The target is pyruvoyl-dependent arginine decarboxylase.

Target sequence: MSWTTPKRAFIGAATAEGGTKLNAFDNALLKLGIGNVNLVKLSSVIPAHIEWMEKVHDVPIGMLLPTVYAHIESDEPGMTISAALGVGISKNNEGGLIYEYSGYCTKEEAEEMVRKMVEEGFRQRGWELGEFKVASAEITVKDKPAAAIAVVVMFPY

Starting binder sequence: MVTVTVSRDDAKALMALAERGENGLDQFDLSRLRYEDDDGRSGPLSREVRRDLRLAVQRVYQRLYRDGLDVFETVDRYDSFTFRLP

All structures, and all judgments of whether an edit strengthens, weakens or maintains binding, are computed rather than measured.

## Design 1: R54L, L55A

In helix 2 of the starting binder, R54 forms a salt bridge with target E76, and both R54 and L55 lie against target M79 and Y104. The predicted interaction between the target and the R54L/L55A variant benefits.

L54 keeps both packing partners without the salt bridge, while A55 only grazes Y104. Binder Q58 gains contact with target G103, and Q62 gains a hydrogen bond to target Y101 as binder A18 loses one. Shorter side chains may let the helix settle against this largely nonpolar patch. This design becomes the parent, the basis for further edits.

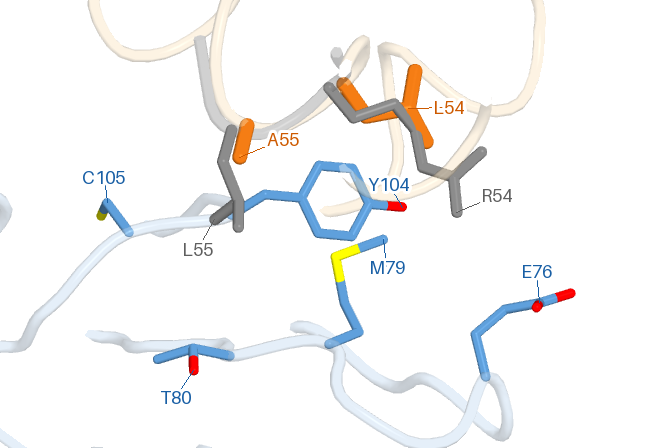
R54L and L55A near target E76, M79 and Y104, with old side chains in gray, new ones in orange and target residues in blue. Here and below, any dashes link polar atoms that lie close in one sampled model; a bond that most other predictions lack is treated as absent in the text.

## Design 2: N23W, L54V, R66E

Binder loop residue N23 touches target I72 and hydrogen-bonds to Y104 and the E73 backbone. Binder L54 covers target M79 and Y104, and R66 brushes target E112 and K116. The predicted consequence of N23W, L54V and R66E is much worse binding.

No reliable bound structure emerges. Tryptophan probably cannot reproduce the two hydrogen bonds of the compact asparagine, though the other edits may contribute. The parent stays.

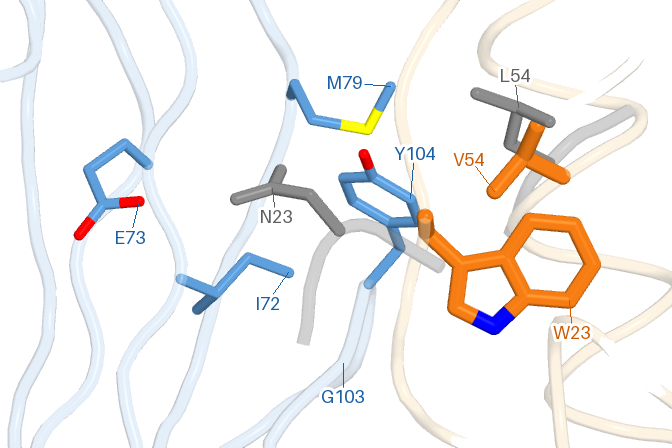
N23W and L54V overlaid on the parent's pose, near target I72, E73, M79 and Y104.

## Design 3: E22F, R47M, Q58F

Binder E22 pairs with target K41, touches H71 and bonds to S102 through its backbone. R47 pairs with target E76 and touches P77, while Q58 hydrogen-bonds to target Y101 and the Y104 backbone. Bearing E22F, R47M and Q58F, the binder is predicted to bind far less strongly.

The variant cannot be placed with confidence and is dropped. All three edits replace polar side chains with nonpolar ones, and phenylalanine at 58 could leave buried target groups without a hydrogen-bond partner.

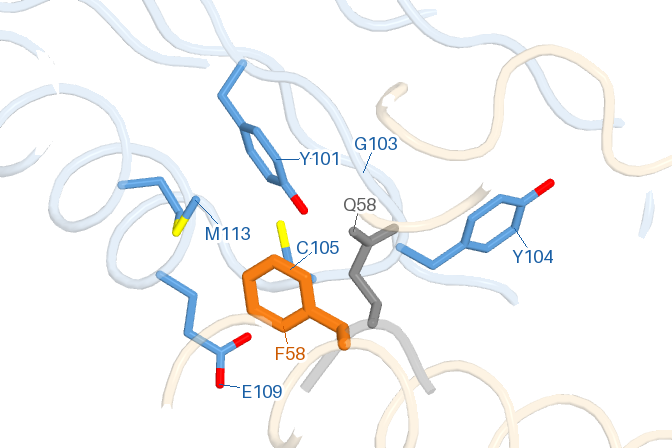
Q58F among target Y101, G103, Y104 and C105.

## Design 4: N23D, L54R, Q58N

Binder N23, L54 and Q58 all contact target Y104, the two amides through hydrogen bonds and the leucine through packing. For N23D, L54R and Q58N, the prediction is greatly weakened binding relative to the parent, which is kept.

The bound arrangement is uncertain. Arginine at 54 is accommodated in the starting binder, so the amide edits are the likelier causes of so large a loss. Aspartate lacks asparagine's hydrogen-bond donor, and asparagine has less reach than glutamine.

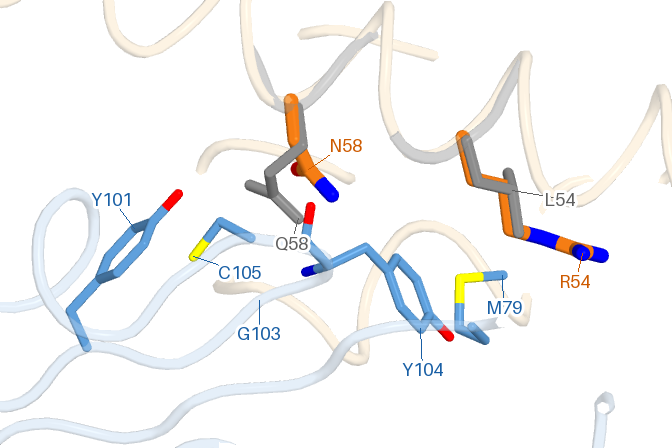
Q58N and L54R overlaid on the parent's pose, near target M79, Y101 and Y104.

## Design 5: E22K, R51A, R66H

Binder E22 forms a salt bridge with target K41. R51 hydrogen-bonds to the target's P77 backbone and rests on G78 and M79, while binder R66 makes only glancing contacts. The modelled interaction between the target and the E22K/R51A/R66H variant suffers severely.

With no dependable complex, the cause can only be inferred: lysine at 22 may repel target K41, and alanine is too short to replace the contacts of R51. None of the edits is retained.

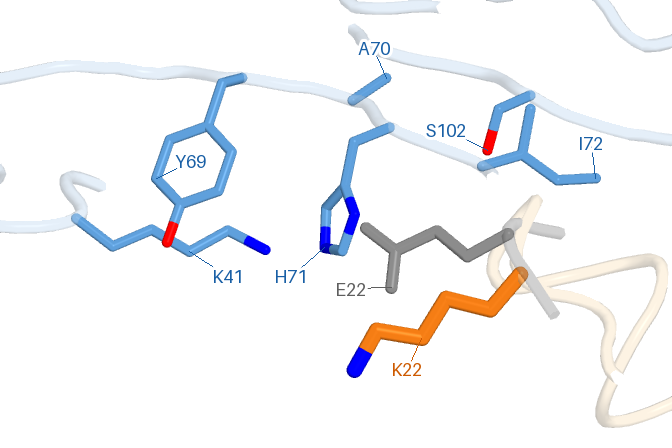
E22K beside target K41, H71 and S102.

## Design 6: N23S, L54K, R66Q

Binder N23 links target E73 and Y104, L54 sits on target M79 and Y104, and R66 skims target E112 and K116. With N23S, L54K and R66Q, predicted binding worsens sharply, and the parent stands.

New contacts cannot be assigned. Serine may be too short to span both partners of N23. Lysine brings charge to a nonpolar patch, although the starting arginine shows that a positive residue can fit there.

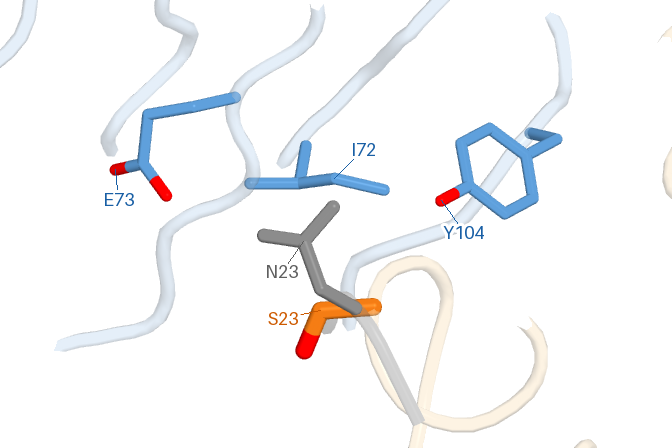
N23S overlaid on the parent's pose, near target I72, E73 and Y104.

## Design 7: N23W, R47E, R51I

Binder N23 contacts target I72, E73 and Y104, while the binder's R47 and R51 hold the target stretch from E76 to M79. Carrying N23W, R47E and R51I, the binder is expected to bind much less strongly.

No trustworthy pose results, and the edits are discarded. Glutamate at 47 would face the like charge of target E76, and an isoleucine side chain cannot bond to P77. N23W again accompanies a large loss, but its own effect is not isolated.

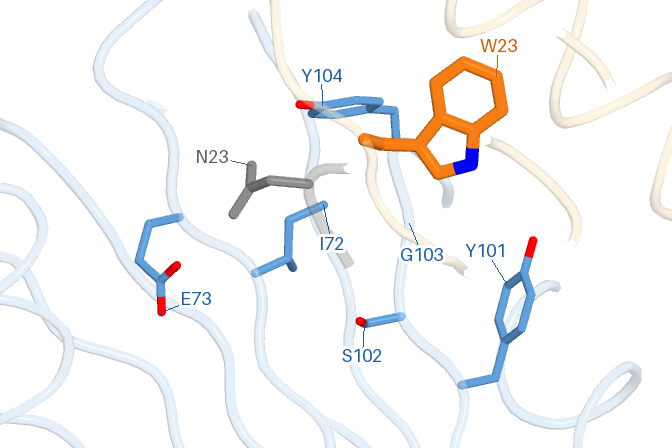
N23W overlaid on the parent's pose, near target I72, E73, S102 and Y104.

## Design 8: M1Q, V49G, A55L

Binder M1, at the chain's start, and V49, in helix 2, have no stable target contact, and A55 lightly touches target Y104. For M1Q, V49G and A55L, computed binding is far weaker than that of the parent, which remains in place.

There is no reliable pose, and the parent's contacts do not explain the loss. Glycine may destabilize helix 2. Leucine at 55 fits beside R54 in the starting binder but might fit less well beside L54.

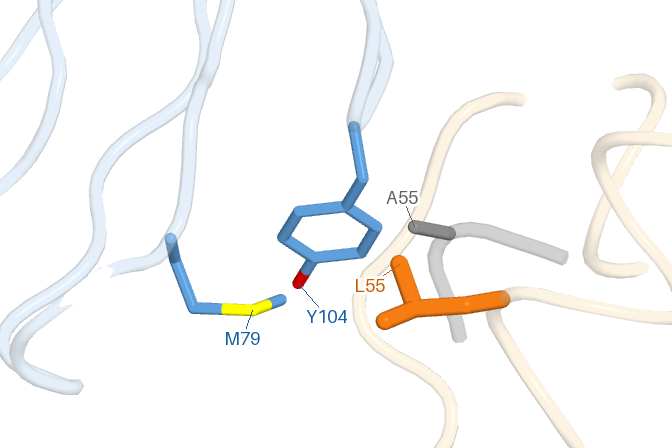
A55L next to target M79 and Y104.

## Design 9: R51W, R59I, Y65W

Along binder helix 2, R51 contacts target P77, G78 and M79, and R59 pairs with target E109. Y65 lies on target M113, K116 and M117 and hydrogen-bonds to E120. The predicted interaction between the target and the R51W/R59I/Y65W variant suffers heavily.

The variant has no well-defined placement and is set aside. The tryptophans may be too bulky for their sites, and isoleucine offers target E109 no polar partner.

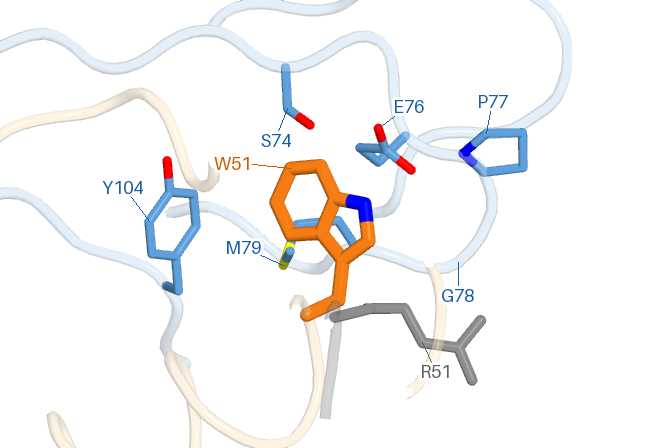
R51W overlaid on the parent's pose, near target E76, P77, G78 and M79.

## Design 10: L54D, R59K

Binder L54 rests against target M79 and Y104, and R59 forms a salt bridge with target E109. The computed consequence of L54D and R59K is far worse binding, so the parent is unchanged.

The complex is not modelled reliably. Since lysine preserves the charge at 59, aspartate is the more plausible cause. It favors helices poorly and would put a negative charge against target M79, in the neighborhood of E76.

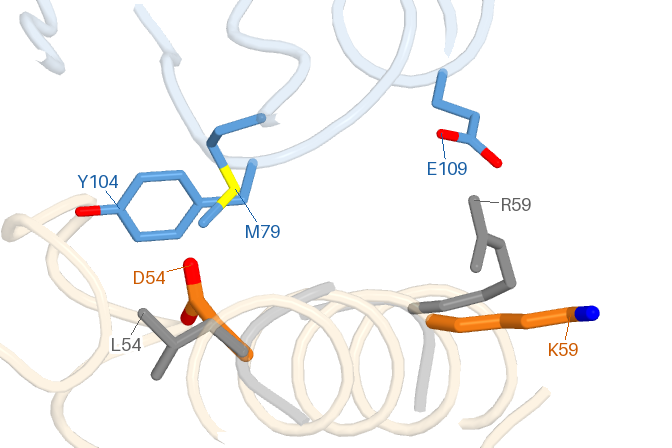
L54D and R59K overlaid on the parent's pose, near target M79, Y104 and E109.

## Design 11: R51V, Y65W

Binder R51 bonds to the target's P77 backbone and lies along G78 and M79. Y65 covers target M113, K116 and M117 and bonds to E120. Bearing R51V and Y65W, the binder is predicted to hold the target much less strongly.

No convincing bound structure is available. Valine lacks arginine's reach and tryptophan lacks tyrosine's hydroxyl, so two widely spaced anchors on the helix may loosen together. Neither edit is kept.

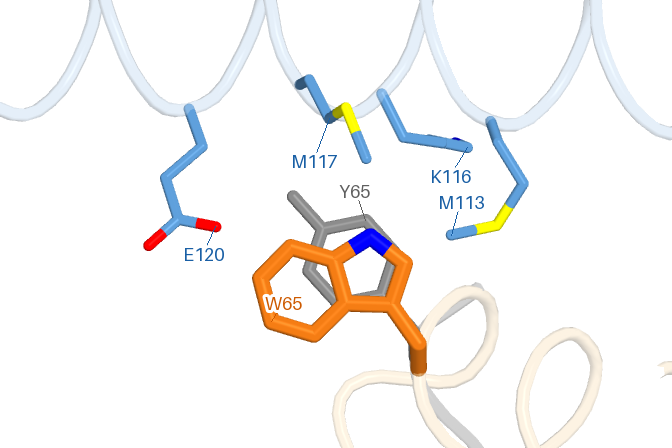
Y65W among target M113, K116, M117 and E120.

## Design 12: N23D, Y65F

Binder N23 hydrogen-bonds to target Y104 and the E73 backbone, and Y65 to target E120. For N23D and Y65F, the prediction is much weaker binding relative to the parent, which is retained.

Although the pose is unresolved, both edits roughly preserve shape while removing a hydrogen-bond donor. This suggests that polar bonding matters at one or both sites, though the new charge at 23 could also be costly.

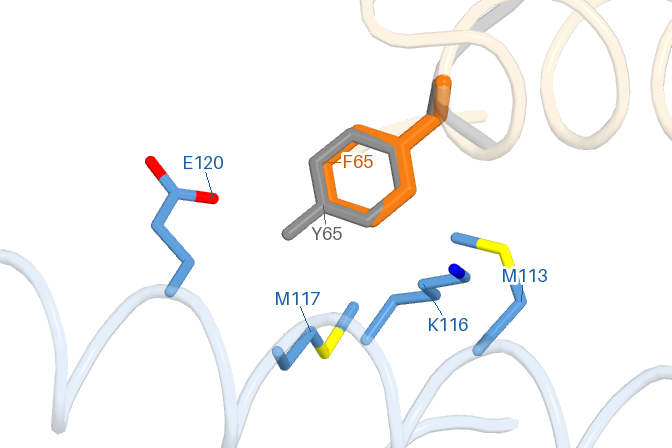
Y65F overlaid on the parent's pose, near target M113, K116, M117 and E120.

## Design 13: R50V, R59I

In binder helix 2, R50 has no persistent target contact, whereas R59 pairs with target E109. The computed interaction between the target and the R50V/R59I variant suffers greatly.

Its contacts cannot be read with confidence, and the parent stays. Losing a polar partner for E109 is the simplest explanation, but two β-branched residues could also weaken the helix.

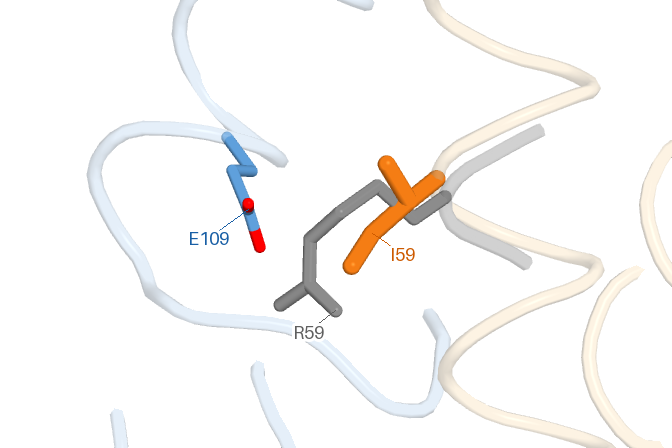
R59I overlaid on the parent's pose, beside target E109.

## Design 14: E22N, D26Y, L54F

In the binder loop, E22 contacts target K41, H71 and S102, and D26 hydrogen-bonds to target Y104. Binder L54 touches that same tyrosine and M79. With E22N, D26Y and L54F, predicted binding worsens by a wide margin.

No dependable pose is obtained, and the edits are dropped. Two new aromatic rings may crowd target Y104, whereas asparagine at 22 could in principle keep the backbone bonds to S102.

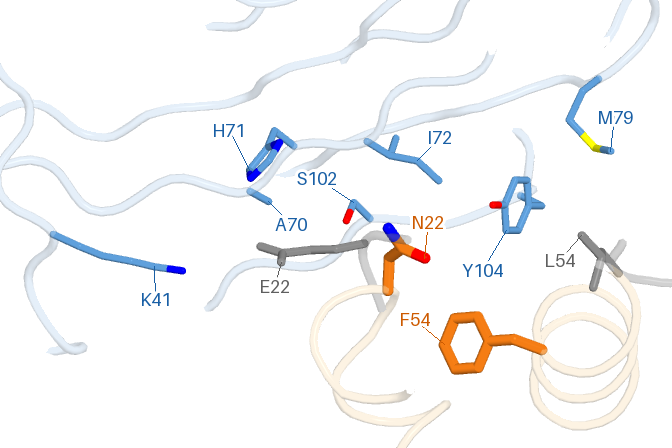
E22N and L54F near target K41, H71, M79, S102 and Y104.

## Design 15: D26L, R47V, R66Y

Binder D26 bonds to target Y104, R47 pairs with target E76, and R66 just reaches target E112 and K116. Carrying D26L, R47V and R66Y, the binder is expected to bind far less strongly.

Its position on the target is uncertain. Leucine and valine cannot replace the polar contacts at 26 and 47, which may account for the loss, though the tyrosine's share is unknown. The parent is kept.

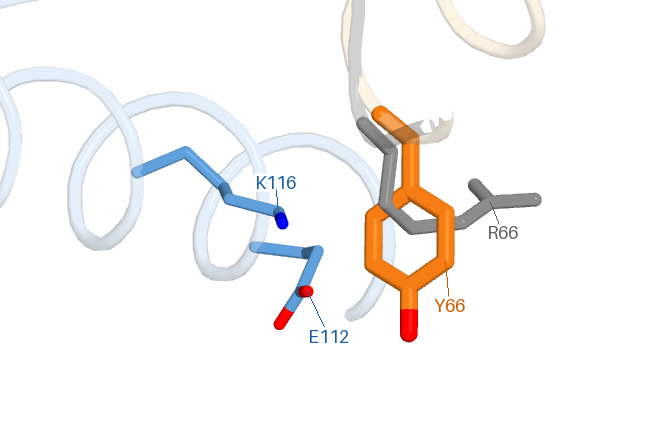
R66Y beside target E112 and K116.

## Design 16: A18V, Q62Y

A18, in binder helix 1, grazes target Y101. Q62, in helix 2, hydrogen-bonds to that tyrosine and lies against it and target M113. For A18V and Q62Y, modelled binding is greatly weakened relative to the parent.

No reliable complex results, and neither edit is carried forward. Both enlarge side chains next to target Y101, so crowding is a plausible cause.

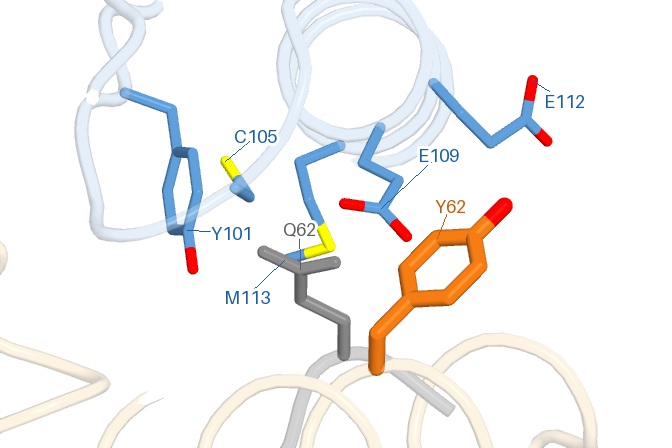
Q62Y overlaid on the parent's pose, near target Y101, C105, E109 and M113.

## Design 17: R47H, R59H, Q62M

Binder R47 and R59 form salt bridges with target E76 and E109, respectively, and Q62 contacts target Y101 and M113. The predicted interaction between the target and the R47H/R59H/Q62M variant benefits.

Each histidine hydrogen-bonds to the same glutamate as its predecessor, and H47 also bonds to the target's P77 backbone. M62 gives up the Y101 bond and nestles against target C105, E109 and M113. Binder A18 regains its backbone bond to Y101 and R66 pairs with target E112, while L54 loses contact with target Y104. The gain may come from broader packing at 62 with both glutamates still engaged, although no edit is isolated. This design becomes the parent.

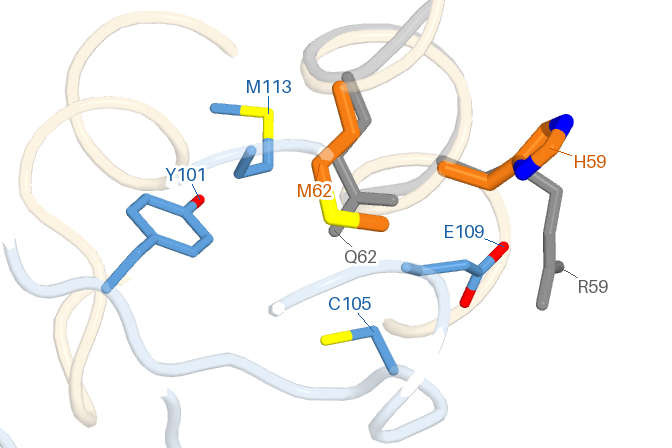
Q62M and R59H near target Y101, C105, E109 and M113.

## Design 18: E22G, M62I

In this parent, binder E22 touches target H71 and bonds to S102 through its backbone, with no salt bridge to K41. M62 contacts target C105, E109 and M113. The predicted consequence of E22G and M62I is improved binding.

G22 loses the H71 contact but keeps both bonds to S102, suggesting that the backbone matters most here. I62 retains the methionine's partners and adds target Y101, while binder D26 loses its bond to target Y104. Glycine may ease the loop's conformation and isoleucine may fill its site better, but their contributions cannot be separated. Both edits are kept.

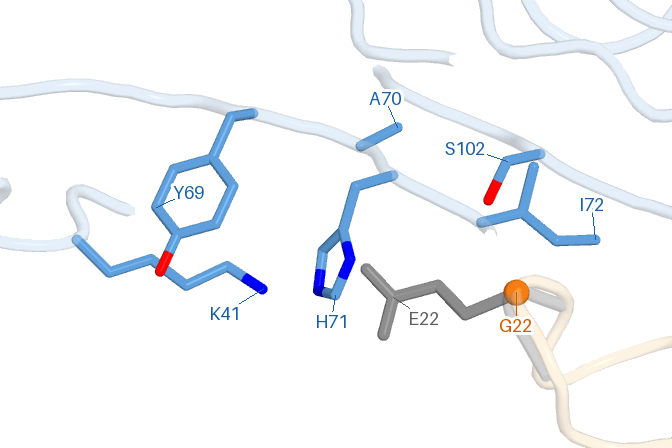
E22G beside target K41, H71 and S102.

## The final design and the target's preferences

Design 18 is the best overall, with predicted binding far better than that of the starting binder. It carries E22G, R47H, R54L, L55A, R59H and Q62I, and its interface is modelled with confidence.

Final binder sequence: MVTVTVSRDDAKALMALAERGGNGLDQFDLSRLRYEDDDGRSGPLSHEVRRDLLAAVQHVYIRLYRDGLDVFETVDRYDSFTFRLP

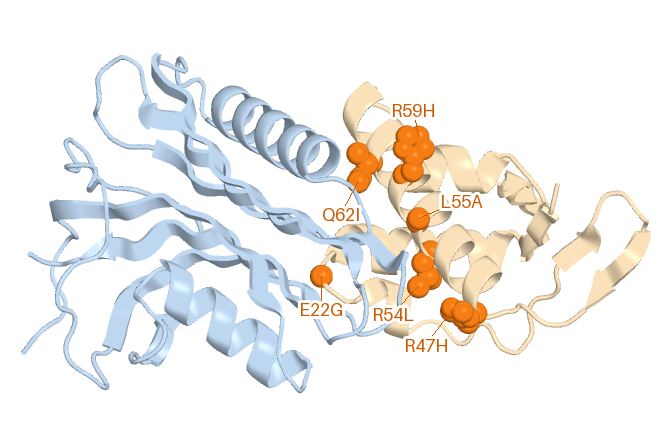
The final complex, with the target in pale blue, the binder in pale orange and side chains that differ from the start as orange spheres.

The predictions favor a binder helix that lays medium-sized nonpolar side chains on the target's methionines: leucine at 54 on M79, with a small alanine beside it at 55, and isoleucine at 62 among target Y101, C105 and M113. Binder Y61 and Y65 extend the cover over M113, and Y65 also reaches target M117 and bonds to E120.

Around this packing, they favor hydrogen-bonding side chains. Histidines at 47 and 59 serve target E76 and E109 without salt bridges, while arginines at 51 and 66 engage the target's P77 backbone and E112. Glutamine at 58 links target Y101 and Y104. In the binder loop, asparagine at 23 links target E73 and Y104, L25 rests on that tyrosine, and glycine at 22 suffices for backbone pairing with target S102.

Because the edits come in groups, the features to avoid are less certain. The predictions disfavor designs that remove hydrogen-bond donors at 23 or 65, replace the glutamine at 58, put nonpolar residues at 47, 51 or 59, place acids at 47 or 54, or add aromatic bulk around target Y101 and Y104.